Biochemist: What are the two sequences?

Structural biologist: The target, a LysM peptidoglycan-binding domain-containing protein from Desulfarculus, or possibly one domain of it: MPTTYTVEKCDDLWSISAKPQIYNDPWLWCLLYNANKDKIKNPNKLKVGTVLTVPRGVSDADKADARKCSMKFPKYMPPKGAKRYCPPK

The starting nanobody, numbered sequentially rather than by an antibody scheme: QVQLQESGGGLVQAGGSLRLSCAASGSIGEIVAMGWYRQAPGKQRELVAHSLNNGETLYADSVKGRFTISRDNAKNTVYLQMNSLKPEDTAVYYCNAYIYDDRTGYRDYWGQGTQVTVSS

In silico complex, binder last:
């Protein structure tokens, strides 16, 4: 299980958290945000090439807190006409 | 292309029950999560319940113990059983699916919404 992740084109924290090799759960993205606040100024704008720390060994209680944290943010909906299509690397 | 079709909304008296259904169809990749949001007039859309492929379920605090989400993966369908309904549950309920596809990556899809009205 990797302990770091390098931000790729078209990533956001939801998609990174959803990856099977990361958390396989898009609702755990607050774990990534909280561990990488020094590298992430705006959670909605990730710089390609940024190396994120991926917390491991997270307790069930901390996962529940992370999901509650993630639930406080509106689910991303692209603006009308915005392209969200990005092929995988 | 993915389409989400909601059904099961309507008018119900307080204390009553409704069951919502949402079926995904079309060129479906891997459904990572499916669930329900709602929006009352003048309010922001809020999470109601979500069911993840990994077996996790999430509920808004306001519906815990009253609403139950379930999935039929063979039919790509999610259900929301709503019991002990209150007037405060009145809203348009939207189905949401978070889907992975090799061509598009991860994307959210939304249904058109179904009205739930709870009268006193």
């Amino acid at each position: 299980m990797p302990t770091t992740y390098t931000v790729e084109k078209c990533d956001d924290l939801w998609s990174i958290s959803a990856k099977p090799q990361i958390y396989n759960d898009p609702w755990l993205w607050c774990l990534l945000y909280n561990a990488n606040k020094d590298k992430i100024k705006n959670p909605n704008k990730l710089k390609v090439g940024t190396v994120l720390t991926v917390p491991r060994g997270v307790s069930d209680a901390d996962k529940a807190d992370a999901r509650k944290c993630s639930m406080k943010f509106p689910k991303y909906m692209p603006p009308k006409g915005a392209k969200r299509y990005c092929p995988p690397k | 292309q993915v389409q989400l079709q909601e059904s099961g909304g309507g008018l119900v008296q307080a204390g009553g029950s409704l069951r919502l259904s949402c079926a995904a169809s079309g060129s479906i990749g891997e459904i990572v999560a499916m669930g329900w949001y709602r929006q009352a007039p003048g309010k922001q859309r809020e999470l109601v319940a979500h069911s993840l492929n990994n077996g996790e379920t999430l509920y808004a605090d306001s519906v815990k113990g009253r609403f139950t989400i379930s999935r039929d993966n063979a039919k790509n369908t999610v259900y929301l059983q709503m019991n002990s309904l209150k007037p405060e549950d009145t809203a348009v309920y939207y189905c949401n699916a978070y889907i992975y596809d090799d061509r598009t990556g991860y994307r959210d899809y939304w249904g058109q919404g179904t009205q739930v009205t709870v009268s006193s």

Biochemist: And the site?

Structural biologist: It spans helices and loops of the target, including Trp14, Pro26, Trp27 and Met71, and the charged Asp25, Arg67, Lys75 and Arg84. All structures and binding effects here are computed, not measured.

Biochemist: Is L58Q/Y59F/N96E worth synthesizing for tighter binding?

Structural biologist: No, it is predicted to bind worse. In CDR2, Leu58 rests against target Trp27, whereas the polar Gln58 lies against target Arg67. Position 59 only grazes the target either way. CDR3's Glu96 gains a salt bridge to target Lys75, but binder Asn54 loses a hydrogen bond. Giving up hydrophobic contact may outweigh the new charge pair.

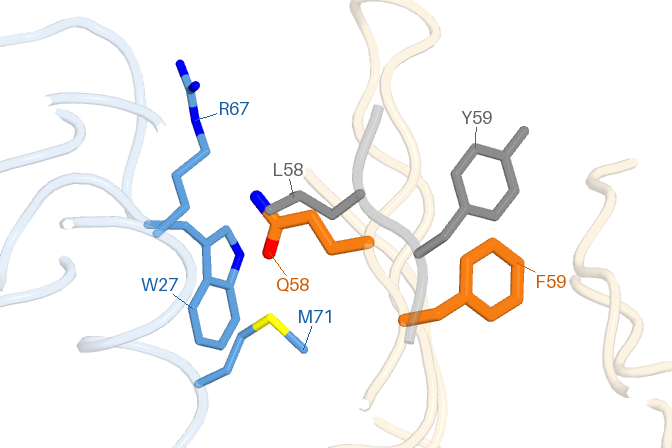
L58Q and Y59F near target Trp27, Arg67 and Met71, with old side chains gray, new ones orange and target residues blue. Dashes in these pictures mark polar contacts in a single prediction; only those that persist from model to model count as bonds in the text.

Biochemist: Would L52H/D108Y lose grip on the target?

Structural biologist: Yes, its predicted grip loosens greatly, with no reliable binding arrangement. CDR2's Leu52 normally covers target Asp25 and Trp27, and CDR3's Asp108 forms a salt bridge with target Lys75, which tyrosine cannot do. Either change could be responsible.

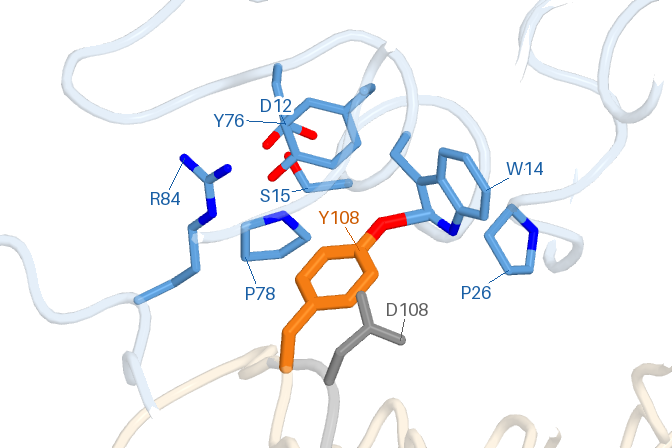
D108Y with target residues including Asp12, Trp14 and Arg84.

Biochemist: Does N54T/E56R/R107Y reduce binding?

Structural biologist: No, predicted binding increases, so this becomes the parent, the design that further changes build on. In CDR2, Thr54 gives up asparagine's hydrogen bond to the target's Asn24 backbone. Arg56 trades glutamate's salt bridge with target Arg67 for one with Asp25, despite the like charge nearby. In CDR3, Tyr107 lies against target Arg84, which the old arginine hardly reached. A ring plausibly suits that cation better, though the credit cannot be divided.

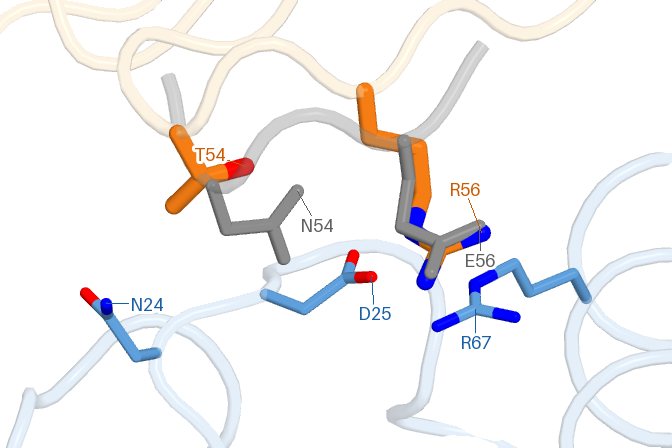
E56R and N54T beside target Asn24, Asp25 and Arg67.

Biochemist: Is L58Y/Y109F worth making?

Structural biologist: No, its predicted binding is weaker. Tyr58 adds hydrogen bonds to target Asp25 and Arg67, but loses leucine's contact with Met71, and binder Arg56 loses its salt bridge. The larger side chain may compete for Asp25. CDR3's Phe109 loses a faint contact with target Arg84.

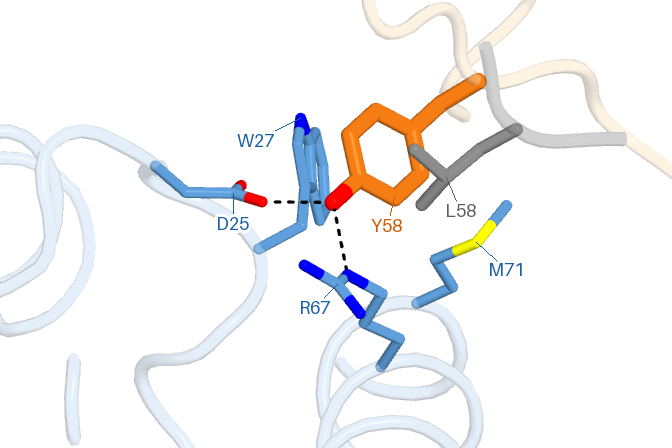
L58Y among target Asp25, Trp27, Arg67 and Met71.

Biochemist: Would Y98V/Y109F loosen the hold?

Structural biologist: Yes, sharply in the prediction, which finds no dependable pose. CDR3's Tyr98 sits against target Trp14 and Pro26 and hydrogen-bonds to the Ser15 backbone. Valine is probably too short to fill that space, although Phe109 may contribute.

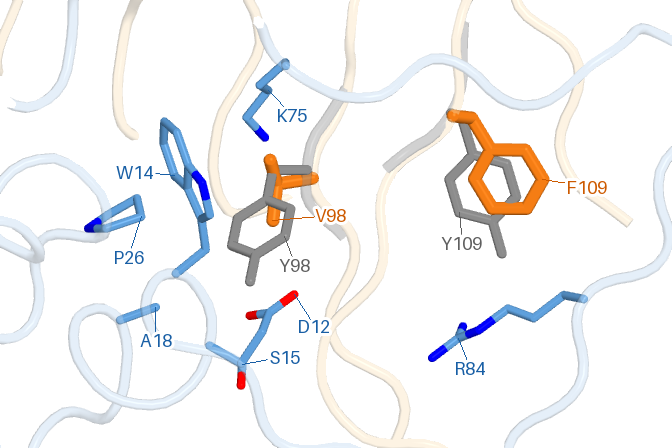
Y98V and Y109F overlaid on the parent's pose, near target Trp14, Pro26 and Arg84.

Biochemist: Does Y98V/Y107N weaken binding?

Structural biologist: Yes, predicted binding weakens greatly, and the modelled nanobody docks differently. Val98 now meets target Trp27 and Met71, while Asn107 leaves target Arg84 and merely brushes Lys68 and Met71. The two lost rings may have been holding CDR3 in place.

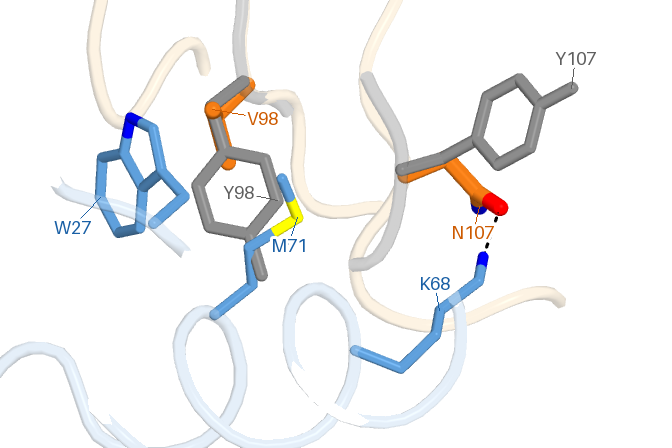
Y98V and Y107N near target Trp27, Lys68 and Met71, with the parent overlaid on the new pose.

Biochemist: Does R103K/T104W/G105E merit synthesis?

Structural biologist: No, weaker binding is expected. In this stretch of CDR3, Thr104 hydrogen-bonds to target Arg84, while Arg103 skims the target's tail and Gly105 has no stable contact. None of the replacements engages the target, and binder Arg56 loses its salt bridge. Tryptophan's bulk seems a poor substitute for threonine's hydroxyl.

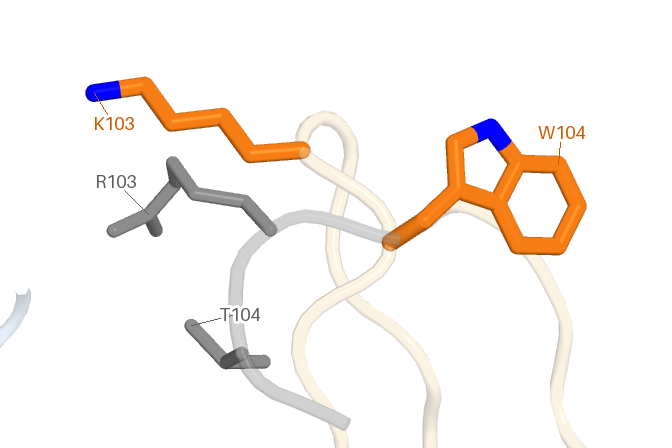
R103K and T104W, with the parent overlaid on the new pose and no target residue close enough to draw.

Biochemist: Would H50L/Y98F lose grip?

Structural biologist: No, its predicted grip tightens, making it the new parent. CDR2's Leu50 keeps histidine's contact with target Trp27 without the hydrogen bond. Phe98 also drops a hydrogen bond, but its ring lies against target Trp14, Ser15 and Pro26. CDR1's Ala33 now reaches Trp27 too. Nonpolar contact appears to suit this patch.

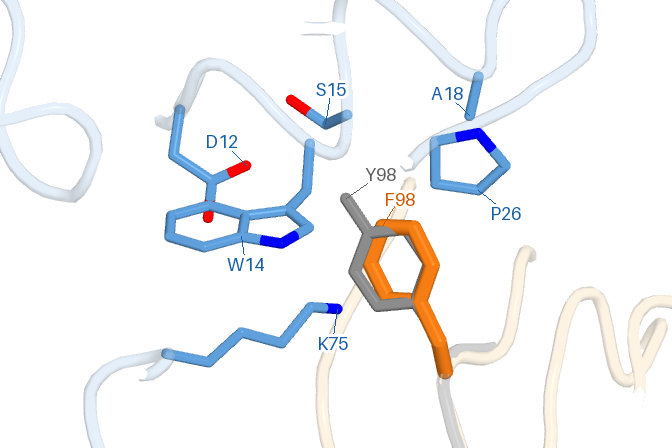
Y98F with target residues including Trp14, Ser15 and Pro26.

Biochemist: Does G105R/D108E/Y109F reduce binding?

Structural biologist: Yes, predicted binding falls steeply, with no trustworthy pose. In this parent, Tyr109 hydrogen-bonds to target Arg84, which phenylalanine's ring cannot do. Glu108 keeps the charge that pairs with target Lys75 but is longer, and replacing Gly105 may restrict the loop. Any of them could matter.

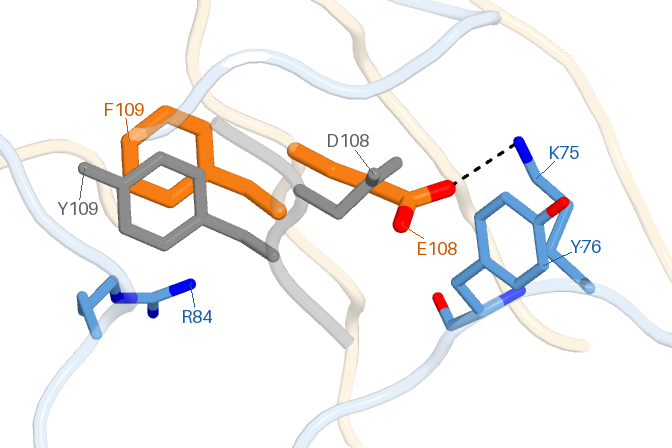
D108E and Y109F near target Lys75, Tyr76 and Arg84.

Biochemist: Should I synthesize F98D/Y106F/Y109R?

Structural biologist: No, it is predicted to bind far worse, and its placement is uncertain. Asp98 puts a charge where a ring met target Trp14 and Pro26, and Arg109 replaces a partner of target Arg84 with a like charge. Phe106 retains the ring that lay on target Ser15 and Ala18, so it looks the mildest change.

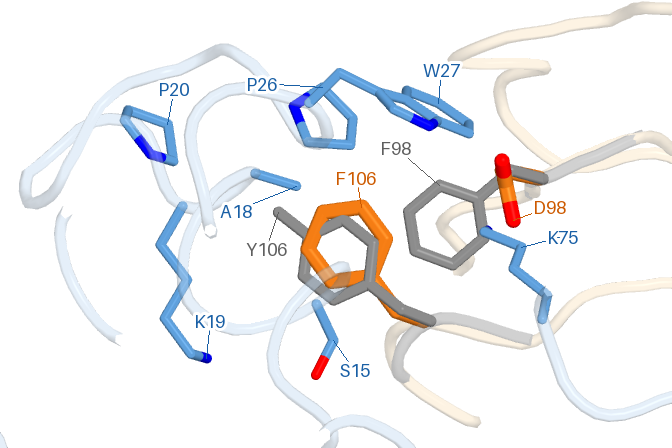
Y106F and F98D overlaid on the parent's pose, near target Ser15, Ala18 and Pro26.

Biochemist: Would L50H/R56D have a looser grip?

Structural biologist: Yes, much looser by prediction. His50 regains its hydrogen bond to target Trp27, but binder Ala33 loses contact with that ring. Asp56 pairs with target Arg67 while sitting near the negative Asp25, arginine's former partner. The restored polar bonds seem not to repay these costs.

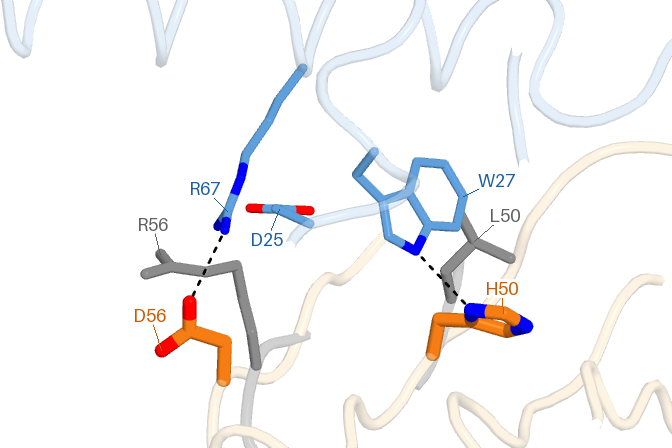
R56D and L50H beside target Asp25, Trp27 and Arg67.

Biochemist: Does Y106I/D108W cut binding?

Structural biologist: Yes, heavily in the model, which settles on no convincing pose. Ile106 removes the ring from target Ser15 and Ala18, and the bulky, neutral Trp108 cannot form the salt bridge to target Lys75. Their effects cannot be separated.

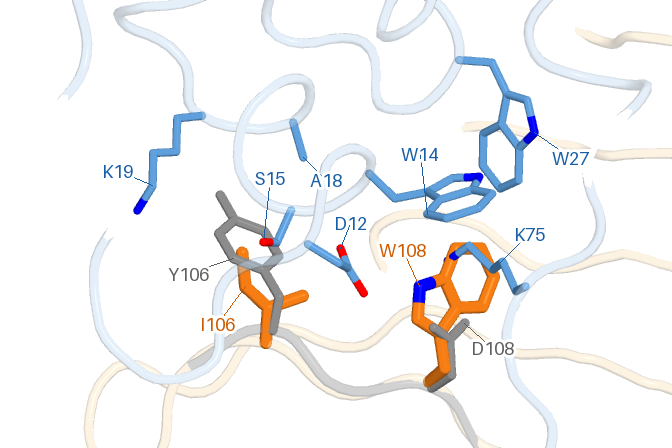
Y106I and D108W overlaid on the parent's pose, near target Ser15, Ala18 and Lys75.

Biochemist: Is A33L/L50H/R56D worth making?

Structural biologist: No, it is expected to bind far worse. Leu33 touches target Trp14 and Pro26 instead of alanine's Trp27. His50 again hydrogen-bonds to Trp27, Asp56 again sits near target Asp25, and framework Arg45 loses a hydrogen bond. The larger residue at 33 does not rescue that pair.

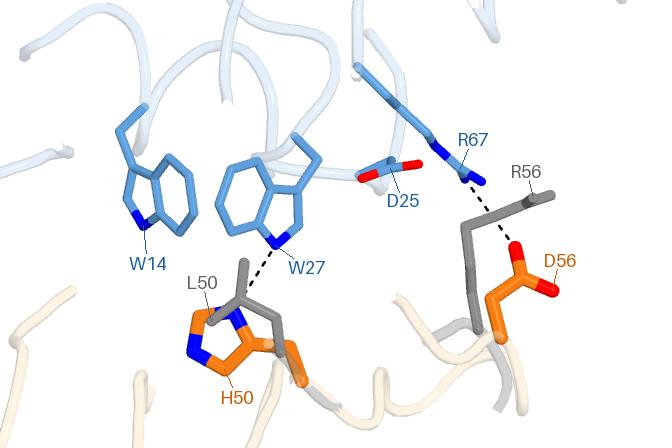
R56D and L50H with target Trp14, Asp25, Trp27 and Arg67.

Biochemist: Would F98V/Y107H lose its hold?

Structural biologist: Yes, the computed grip is far weaker, with no clear docking position. Valine again removes the ring facing target Trp14 and Pro26, while histidine offers target Arg84 a smaller ring than tyrosine. Every Val98 mutant so far fares poorly, though each carries a second change.

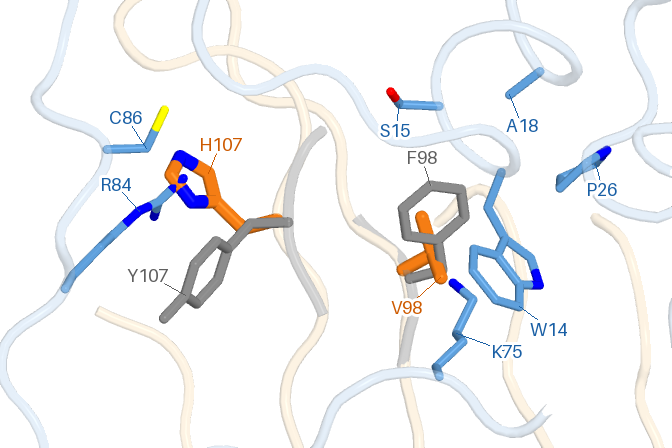
F98V and Y107H overlaid on the parent's pose, near target Trp14, Pro26 and Arg84.

Biochemist: Does F98Y/Y107R reduce binding?

Structural biologist: Yes, predicted binding drops greatly, and no pose is reliable. Tyr98 returns a hydroxyl to the patch by target Trp14, and Arg107 replaces the ring on target Arg84 with a like charge. Yet both occur in the starting design, so the contacts don't explain so large a drop.

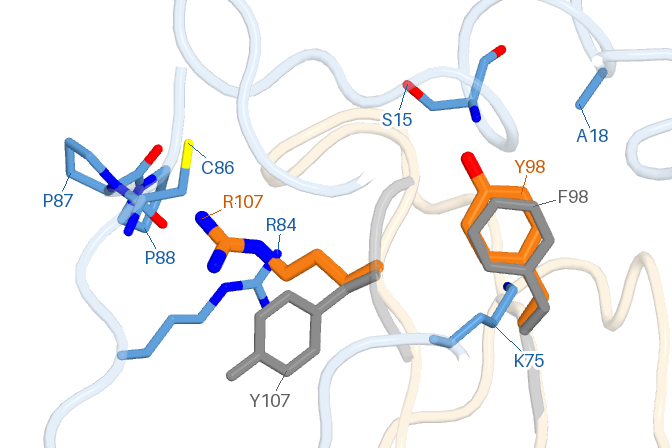
F98Y and Y107R overlaid on the parent's pose, near target Ser15, Ala18 and Arg84.

Biochemist: Is E30N/L50M worth synthesizing?

Structural biologist: Yes, likely so: it is predicted to bind better and becomes the parent. CDR1's position 30 has no lasting target contact before or after. Met50, like leucine, lies against target Trp27, and its flexibility may improve the fit. Framework Trp110 gains contact with target Tyr76 while Leu47 loses target Met71, so the cause remains unclear.

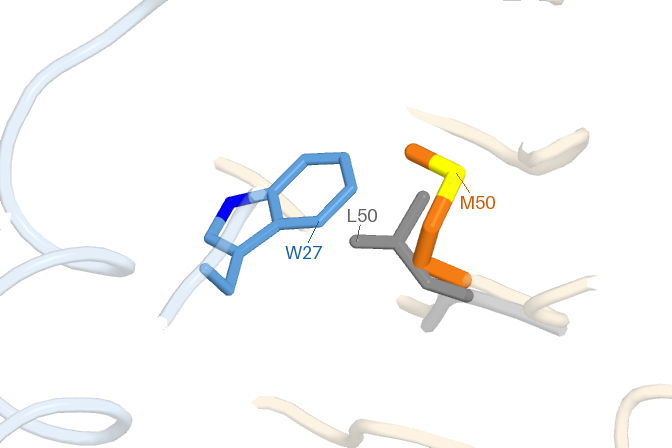
L50M beside target Trp27.

Biochemist: Would Y59K/Y107L lose grip?

Structural biologist: No, its predicted grip stays about the same, and the parent is kept. Lys59, like tyrosine, only brushes target Met71. Leu107 retains little contact with target Arg84, and binder Tyr106 loses target Lys19, so the ring at 107 seems dispensable here.

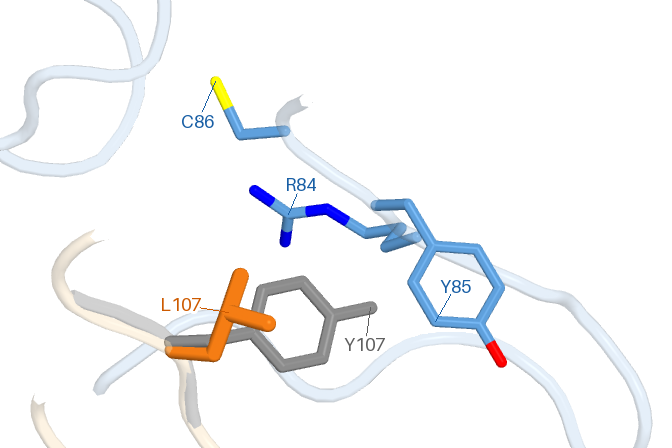
Y107L near target Arg84, Tyr85 and Cys86.

Biochemist: Which design comes out best?

Structural biologist: The one carrying E30N/H50M/N54T/E56R/Y98F/R107Y, predicted to bind far better than the start, with a confidently modelled interface: QVQLQESGGGLVQAGGSLRLSCAASGSIGNIVAMGWYRQAPGKQRELVAMSLNTGRTLYADSVKGRFTISRDNAKNTVYLQMNSLKPEDTAVYYCNAFIYDDRTGYYDYWGQGTQVTVSS

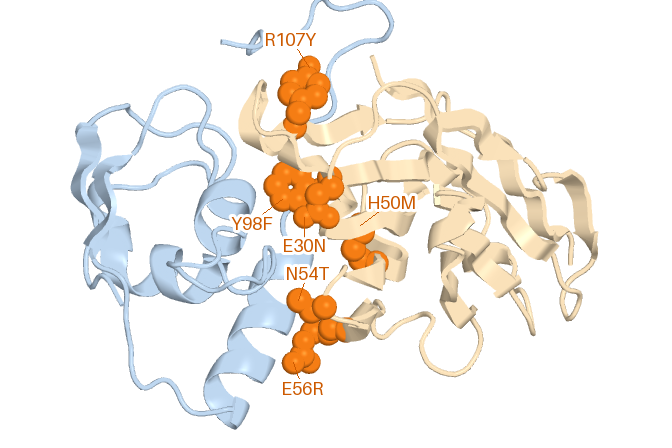
The final complex, with the target pale blue, the nanobody pale orange and side chains differing from the start as orange spheres.

Biochemist: What does this target want from a binder?

Structural biologist: The predictions favor nonpolar cover for target Pro26 and Trp27, from binder Val32, Ala33, Leu47, Met50, Leu52 and Leu58, and an aromatic ring at 98, preferably phenylalanine, against target Trp14. Around that core, they favor binder Arg56 for target Asp25, Asp108 for Lys75, Tyr106 over Ser15 and Ala18, and the hydroxyl-bearing Thr104 and Tyr109 beside Arg84. Framework Tyr37, Arg45 and Trp110 hold the target's Pro74 to Met77 stretch.

They disfavor mutants that shrink or charge position 98, pair His50 with Asp56, or replace Leu58 or Asp108, although those changes always come in combination. On this surface, an extra hydrogen bond or salt bridge seems a poor trade for hydrophobic contact.